# Substitutions in a 94-residue minibinder against the lipoyl-binding domain of glycine cleavage system H protein

## Target, site and starting design

The target was the lipoyl-binding domain of glycine cleavage system H protein from *Methylacidiphilum infernorum*. H protein carries a lipoyl group that shuttles reaction intermediates between the enzymes of glycine breakdown.

Target sequence: VATVGITEHAQRELSDIVYIELPKVGERFNQKAVVGVVESVKAASDLYAPVSGEILAVNTQLVEQPSLINSNPYGEGWIFKMK

Every structure and every outcome below was computed; nothing was measured in the laboratory.

The site combined the target's first strand (Ala2 to Gly5) and the adjoining Ile6 and Thr7 with two loop regions, Gln31-Lys32 and Ala49 to Ser52. Tyr48, Pro73, Tyr74, Trp78 and Lys81 completed it. It was thus largely nonpolar and aromatic, with lysines at its margins.

Starting binder sequence: PSEEERRLAEIRIEMRELLLEMAEENGLLTSSLKEASEYDEDGEIKYLDFYFVDDDGDEVVFRVRLEGDEVIIEVEFYEPGSDEPEGEAWLRDD

Computed backbone of the complex, before any changes:
């Protein structure tokens, strides 16, 4: 099981994140496939699967608090889990 | 060698085996693997880098580092000829 998020560098490049589209649990993606979208005050950017696999969980806290990606990208700002 | 250097050497061996094993699964050419190390000011290894190329010629970079007891893998995707990644993500094996 792998926990996935965007890097500190990526969140800094995007600036304040205000919205996210999360993938659905059970969906399967190939590496580099678009799994969702992150919208910041600056731009919208696609989220890519870092490896092929099936989505096991998503961080639903990001629906109400997408800024967790900015404040704690490697902890509370995790986005999804896959296998 | 320091304890940290020894641990990183062990992690490099384990990570190489893991990444090669999954390379075909993820469309990465196992023959394209290249490895590098990035060092901090003190000469200690800060990152272990693993570079692959996929069938389309896109570069995928796995940058491995330690955060306490956890191994963090940062994944960057590059289009051919680009020096800007089209995507950056991290993953942690639980």
């Amino acid at each position: 099981v792998a926990t996935v998020g965007i890097t500190e560098h990526a969140q800094r490049e995007l600036s304040d994140i205000v919205y996210i589209e999360l993938p659905k649990v059970g969906e399967r993606f190939n590496q580099k496939a678009v799994v969702g979208v992150v919208e910041s005050v600056k731009a919208a950017s696609d989220l890519y699967a870092p490896v092929s696999g099936e989505i096991l969980a998503v961080n639903t806290q990001l629906v109400e608090q997408p800024s967790l990606i900015n404040s704690n990208p490697y902890g509370e700002g995790w986005i999804f889990k896959m296998k | 060698p320091s304890e940290e250097e020894r641990r990183l050497a062990e992690i490099r061996i384990e990570m190489r085996e893991l990444l090669l094993e999954m390379a075909e699964e993820n469309g990465l050419l196992t023959s394209s693997l290249k490895e590098a190390s990035e060092y901090d000011e003190d000469g200690e290894i800060k990152y272990l880098d693993f570079y692959f190329v996929d069938d389309d010629g896109d570069e995928v970079v796995f940058r491995v580092r330690l955060e306490g007891d956890e191994v963090i893998i940062e994944v960057e995707f590059y289009e051919p000829g680009s020096d800007e990644p089209e995507g950056e993500a991290w993953l942690r094996d639980d």

In the starting design, binder strand 5 ran beside the target's first strand, with backbone hydrogen bonds from Trp90, Arg92 and the following Asp94. Binder Trp90 lay among target Pro73, Tyr74 and Trp78. Binder Phe77 covered target Gln31, Lys32 and Pro50, while binder Asn26, on helix 1, hydrogen-bonded to target Ser52. This design was the first incumbent.

## p.Arg65Lys with p.Glu86Val

The mutant combining p.Arg65Lys and p.Glu86Val ranked higher than the starting design and became the incumbent. Binder Glu86, on strand 5, had formed a salt bridge with target Lys32; Val86 only skirted target Lys32 and Tyr48. Residue 65 stayed at the edge of target Tyr74, positively charged as before. Binder Glu88 also lost its contact with target His9. These contacts do not explain the gain.

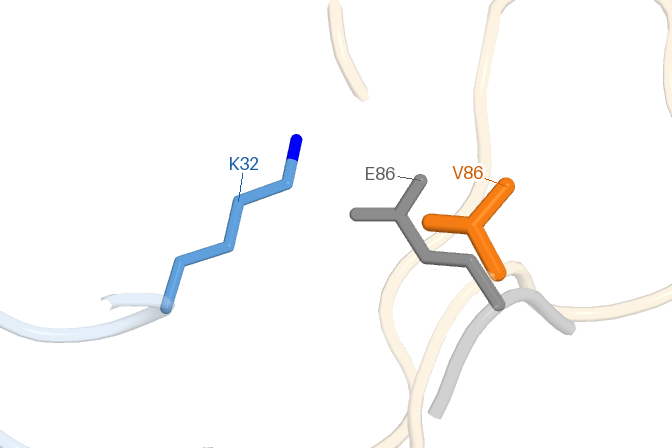
Close-up of p.Glu86Val near target Lys32, with the old side chain in gray, the new one in orange and the target residue in blue. These views use one predicted model apiece and draw its polar contacts as dashes; some don't hold up in repeat predictions, and the text doesn't count them.

## p.Pro85Ile with p.Leu91Phe and p.Asp94Gln

With p.Pro85Ile, p.Leu91Phe and p.Asp94Gln together, predicted affinity fell, and the incumbent stayed. Binder Leu91 had touched only target Pro50, whereas Phe91 reached Ala2, Val4, Pro50 and Val51. At the binder's C-terminus, Gln94 kept the hydrogen bonds to target Val1 and Thr3 but lost the salt bridge with Lys81. That lost charge pairing may have outweighed the added nonpolar contact, though the substitutions were not separated.

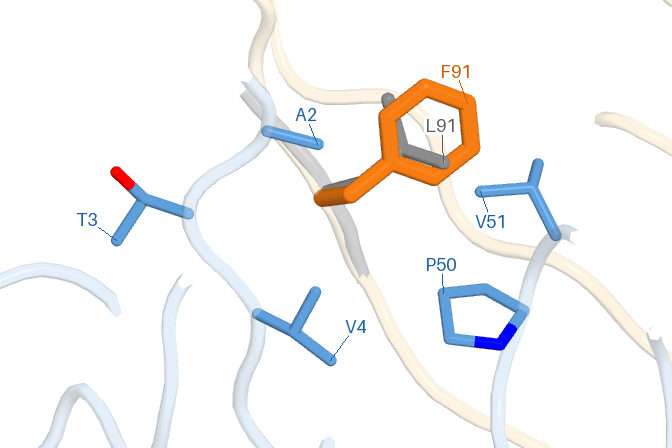
Close-up of p.Leu91Phe with target Ala2, Thr3, Val4, Pro50 and Val51.

## p.Leu91Tyr

The single substitution p.Leu91Tyr ranked higher and was carried forward. Binder Tyr91 spread from target Pro50 onto Ala2, Val4 and Val51, and neighboring Arg92 gained contact with target Thr3. The larger aromatic ring probably suited this nonpolar patch better than leucine.

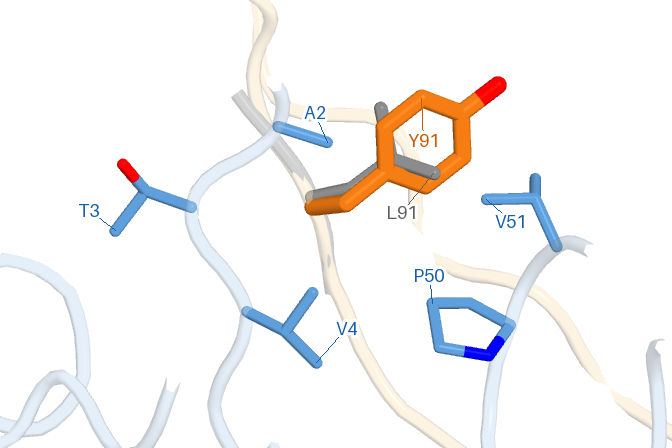
Close-up of p.Leu91Tyr with target Ala2, Thr3, Val4, Pro50 and Val51.

## p.Glu74Gln with p.Phe77Met and p.Asp94Gln

The mutant with p.Glu74Gln, p.Phe77Met and p.Asp94Gln ranked far lower, leaving the incumbent in place. In the incumbent, binder Glu74 hydrogen-bonded to target Tyr74, Phe77 covered Gln31, Lys32 and Pro50, and Asp94 paired with Lys81. The mutant could not be placed reliably on the target, so its new contacts cannot be read, nor the loss assigned to one substitution.

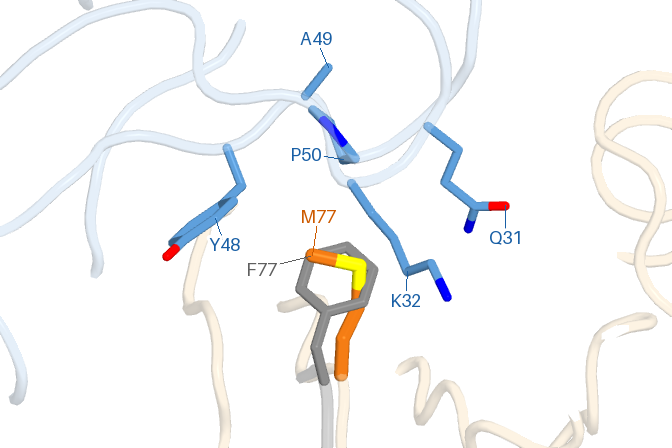
Close-up of p.Phe77Met with target Gln31, Lys32, Tyr48, Ala49 and Pro50.

## p.Val60Ala with p.Phe77Tyr and p.Arg92Asn

For p.Val60Ala, p.Phe77Tyr and p.Arg92Asn combined, predicted affinity fell; the incumbent was retained. Binder Tyr77 gained hydrogen bonds to target Gln31 and the Pro50 backbone. Asn92, however, lost the side-chain hydrogen bond that Arg92 had made to the Tyr74 backbone, and nearby Asp94 lost its salt bridge with Lys81. Asparagine's shorter, uncharged side chain may have contributed, but the three effects remain entangled.

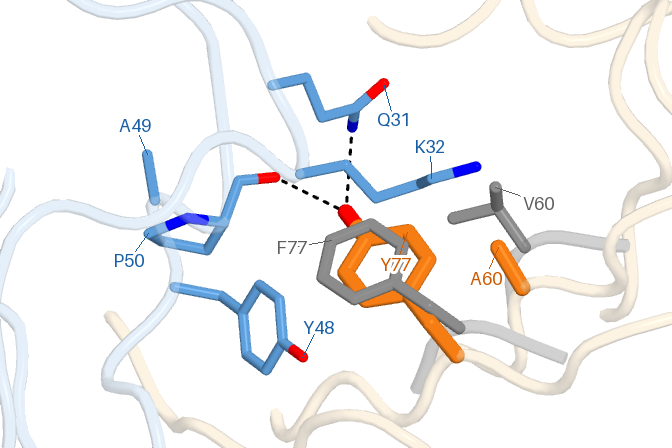
Close-up of p.Phe77Tyr and p.Val60Ala with target Gln31, Lys32, Tyr48, Ala49 and Pro50.

## p.Asp58Glu with p.Phe77Tyr

The pairing of p.Asp58Glu and p.Phe77Tyr brought a large drop in predicted rank and was not kept. Binder Glu58 preserved the salt bridge with target Lys32. Tyr77 gave up contact with Pro50 for a hydrogen bond to the Ala49 backbone, and binder Ala89 also left Pro50. Less nonpolar contact around Pro50 is a possible reason, though neither substitution was isolated.

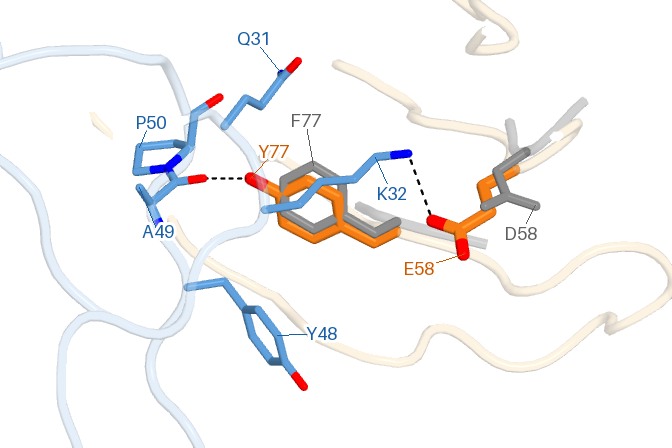
Close-up of p.Phe77Tyr and p.Asp58Glu with target Gln31, Lys32, Tyr48, Ala49 and Pro50.

## p.Asp94Asn

Alone, p.Asp94Asn ranked lower than the incumbent, which stood. Binder Asn94 retained the hydrogen bonds to target Val1 and Thr3 but not the salt bridge with Lys81. Losing the negative charge beside that lysine is the likeliest reason, although binder Glu67 also lost contact with target Tyr74.

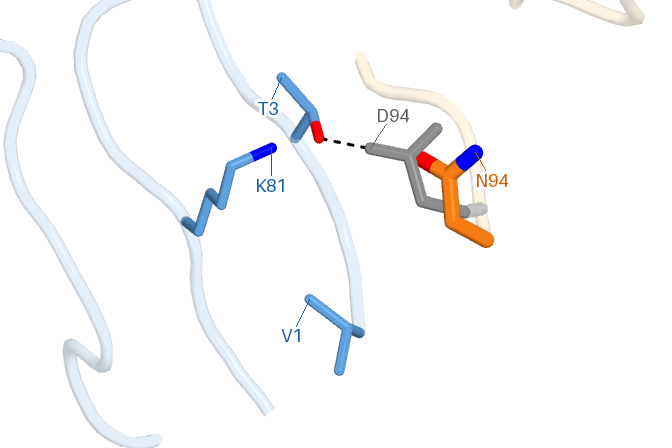
Close-up of p.Asp94Asn with target Val1, Thr3 and Lys81.

## p.Asn26Leu with p.Gly87Glu and p.Ala89Thr

The triple mutant p.Asn26Leu, p.Gly87Glu and p.Ala89Thr ranked far lower and was set aside. Binder Leu26 still touched target Gln31 but lost both hydrogen bonds to Ser52, as expected for a nonpolar side chain. Glu87 gained contact with target Tyr48, while Thr89 touched several residues only lightly. The lost polar contacts may have mattered, but the share of each substitution is unknown.

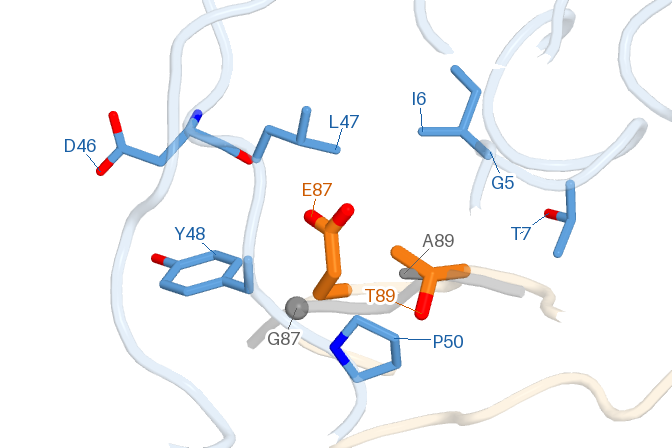
Close-up of p.Ala89Thr and p.Gly87Glu with target Gly5, Ile6, Thr7, Asp46, Leu47, Tyr48 and Pro50.

## p.Arg92Tyr

With p.Arg92Tyr as the only substitution, predicted affinity fell sharply, and the incumbent remained. Binder Tyr92 kept its backbone pairing and side-chain contact with target Thr3, but the hydrogen bond to the Tyr74 backbone disappeared. Tyrosine probably could not replace arginine's long, polar, charged side chain here.

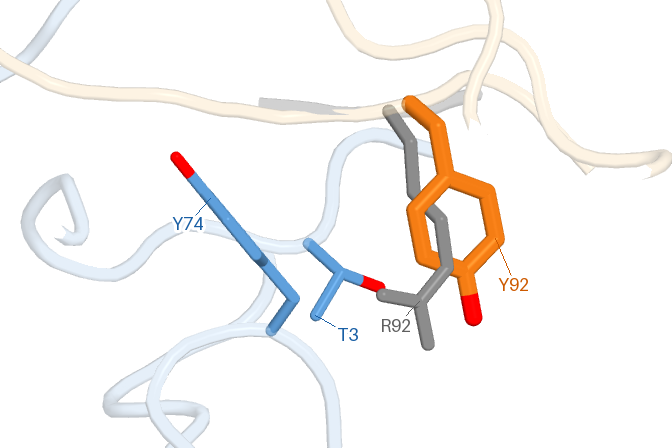
Close-up of p.Arg92Tyr with target Thr3 and Tyr74.

## p.Val60Gly

The p.Val60Gly mutant ranked far lower, so the incumbent was unchanged. Binder Val60, on strand 3, had made only slight contact with target Gln31, too little to account for such a loss. The mutant had no dependable placement on the target. Removing the whole side chain may have disturbed the binder itself.

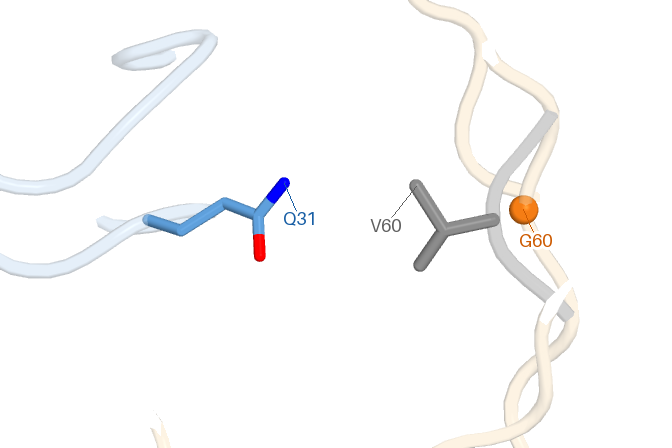
Close-up of p.Val60Gly with target Gln31.

## p.Ala36Gly

The p.Ala36Gly mutant ranked higher and became the incumbent. Residue 36, on binder strand 1, had no lasting target contact before or after. Elsewhere, binder Lys65 gained a hydrogen bond to target Tyr74, but how a distant glycine would cause this is not evident from the contacts.

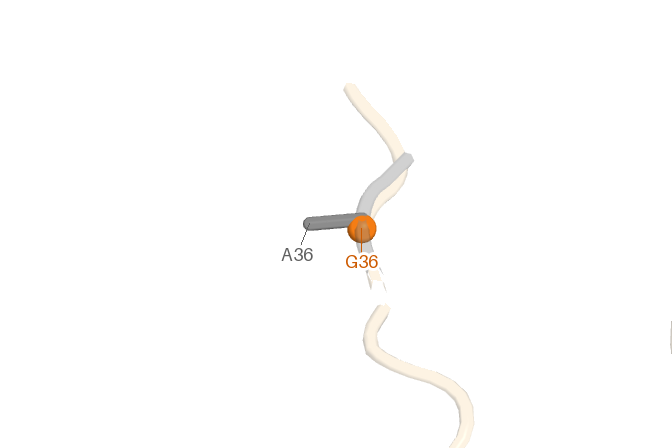
Close-up of p.Ala36Gly, with no target residue near enough to be drawn.

## p.Thr30Val with p.Arg63Lys and p.Glu67Leu

Together, p.Thr30Val, p.Arg63Lys and p.Glu67Leu raised the predicted rank, and all three were carried forward. Binder residues 30 and 63 lay away from the target. Leu67 stayed against target Tyr74, where a nonpolar side chain plausibly suits the aromatic ring better than a charged one. The backbone of binder Glu25 also gained a hydrogen bond to Ser52, and the gain cannot be credited to one substitution.

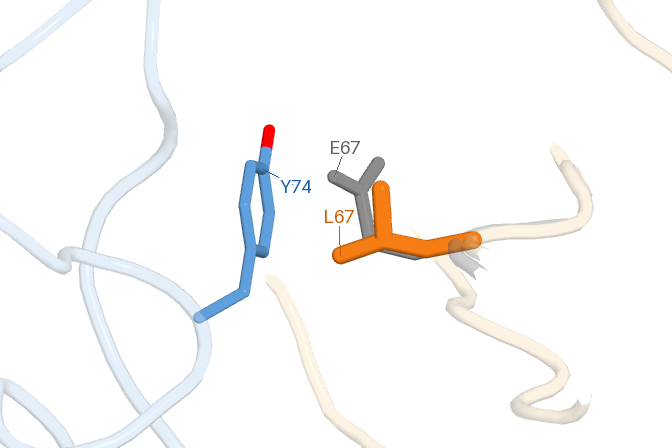
Close-up of p.Glu67Leu with target Tyr74.

## p.Arg92Pro

Replacing the same arginine by proline, p.Arg92Pro, ranked far lower; the incumbent held. Binder Arg92 had bonded to the backbones of target Thr3 and Tyr74, despite sitting near the like-charged Lys81. Proline has no polar side chain to restore the Tyr74 bond, a probable part of the loss. The mutant's placement was too uncertain to read further.

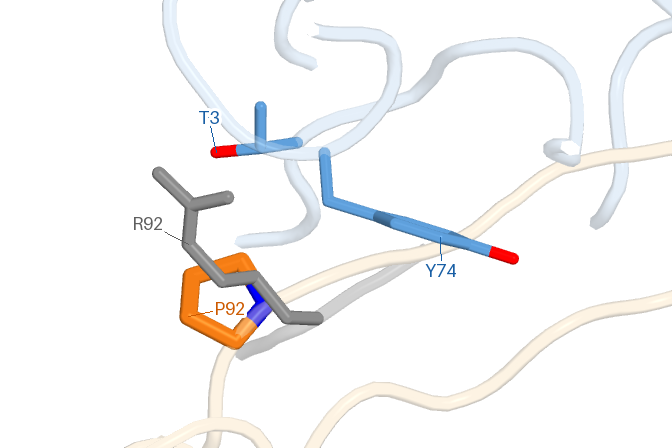
Close-up of p.Arg92Pro with target Thr3 and Tyr74.

## p.Glu4Asn with p.Lys34Glu and p.Asp94Asn

Combining p.Glu4Asn, p.Lys34Glu and p.Asp94Asn caused a large fall in predicted affinity, and none was retained. Binder residues 4 and 34 had no steady target contact. Asn94 again kept its hydrogen bonds to target Val1 and Thr3 without the Lys81 salt bridge, a likely contributor. A new salt bridge from binder Asp56 to Lys32 did not offset the loss.

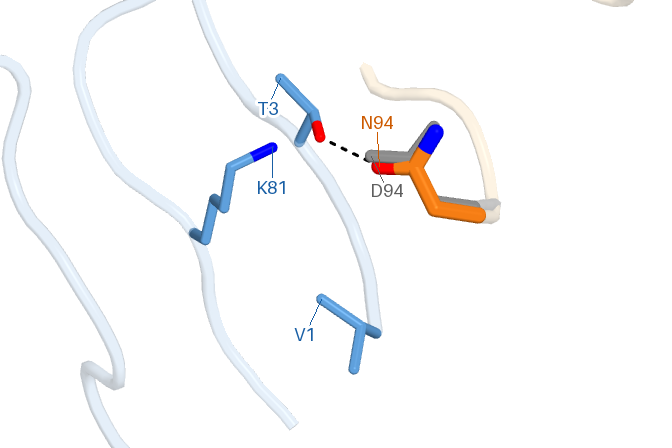
Close-up of p.Asp94Asn, from the mutant also carrying p.Glu4Asn and p.Lys34Glu, with target Val1, Thr3 and Lys81.

## p.Glu5Ala with p.Pro85Ile and p.Asp94Asn

The mutant with p.Glu5Ala, p.Pro85Ile and p.Asp94Asn also ranked far lower than the incumbent, which stayed. Binder positions 5 and 85 made no steady target contact. The Lys81 salt bridge was lost once more, as was the Glu25 backbone bond to Ser52. Loss of charge at position 94 probably contributed, without explaining the full size of the drop.

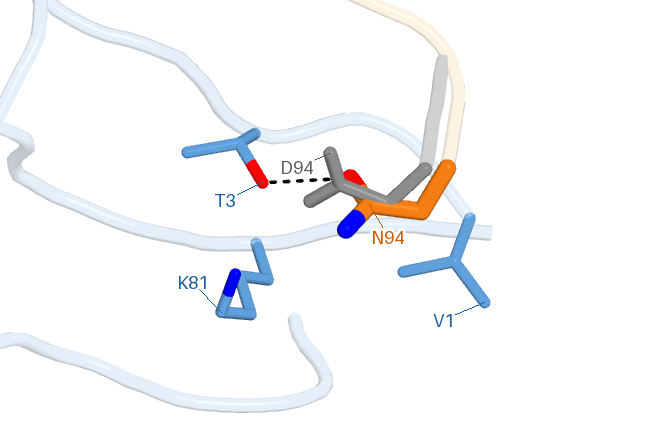
Close-up of p.Asp94Asn, from the mutant also carrying p.Glu5Ala and p.Pro85Ile, with target Val1, Thr3 and Lys81.

## p.Gly81Glu

For p.Gly81Glu, predicted rank was essentially unchanged, and the substitution was not adopted. Binder residue 81, in a loop, had no steady contact with the target as glycine or as glutamate, consistent with the neutral result.

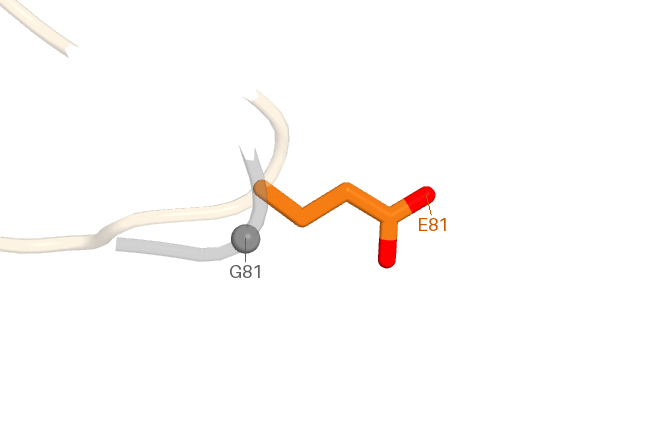
Close-up of p.Gly81Glu, with no target residue near enough to be drawn.

## Final design

The overall best was the incumbent carrying p.Arg65Lys, p.Glu86Val, p.Leu91Tyr, p.Ala36Gly, p.Thr30Val, p.Arg63Lys and p.Glu67Leu. It ranked far higher than the starting design by prediction.

Final binder sequence: PSEEERRLAEIRIEMRELLLEMAEENGLLVSSLKEGSEYDEDGEIKYLDFYFVDDDGDEVVFKVKLLGDEVIIEVEFYEPGSDEPVGEAWYRDD

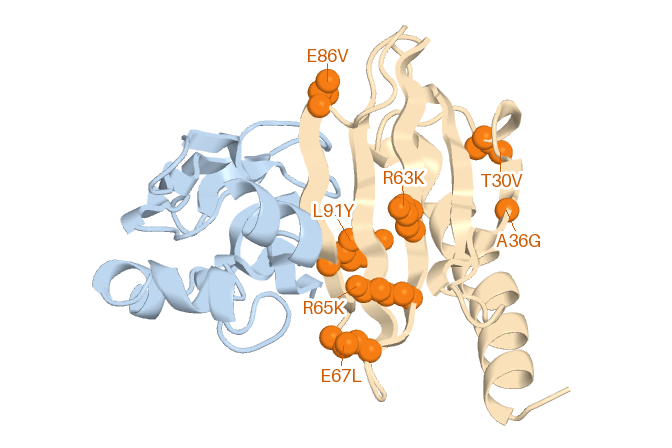
The whole final complex, with the target in pale blue, the binder in pale orange and the side chains that differ from the start as orange spheres.

## What this target wants from a binder

The predictions favored a binder strand beside the target's first strand, ending in an acid. Aspartate at binder position 94 was best supported: asparagine alone ranked lower, and every combination that removed the acid did too. Its charge pairs with target Lys81.

Position 92 favored arginine, which reaches the Tyr74 backbone. Tyrosine and proline each ranked far lower alone, and asparagine lost in combination. At position 91, tyrosine suited the patch of Ala2, Pro50 and Val51 better than leucine; phenylalanine was never tested alone.

Other lessons are more tentative. Phenylalanine at position 77 is the safer choice over target Pro50, since tyrosine and methionine appeared only in losing combinations. Asparagine at 26 should probably stay to bond with Ser52, and leucine at 67 seems suited to Tyr74. Trp90 fills the aromatic pocket but was never varied. Valine at 60 merits keeping despite its slight contact, as glycine there ranked far lower.

Not every salt bridge needs preserving: the one from Glu86 to Lys32 was given up in a mutant that ranked higher. The predictions advise most against removing the charge at 94 or the arginine at 92.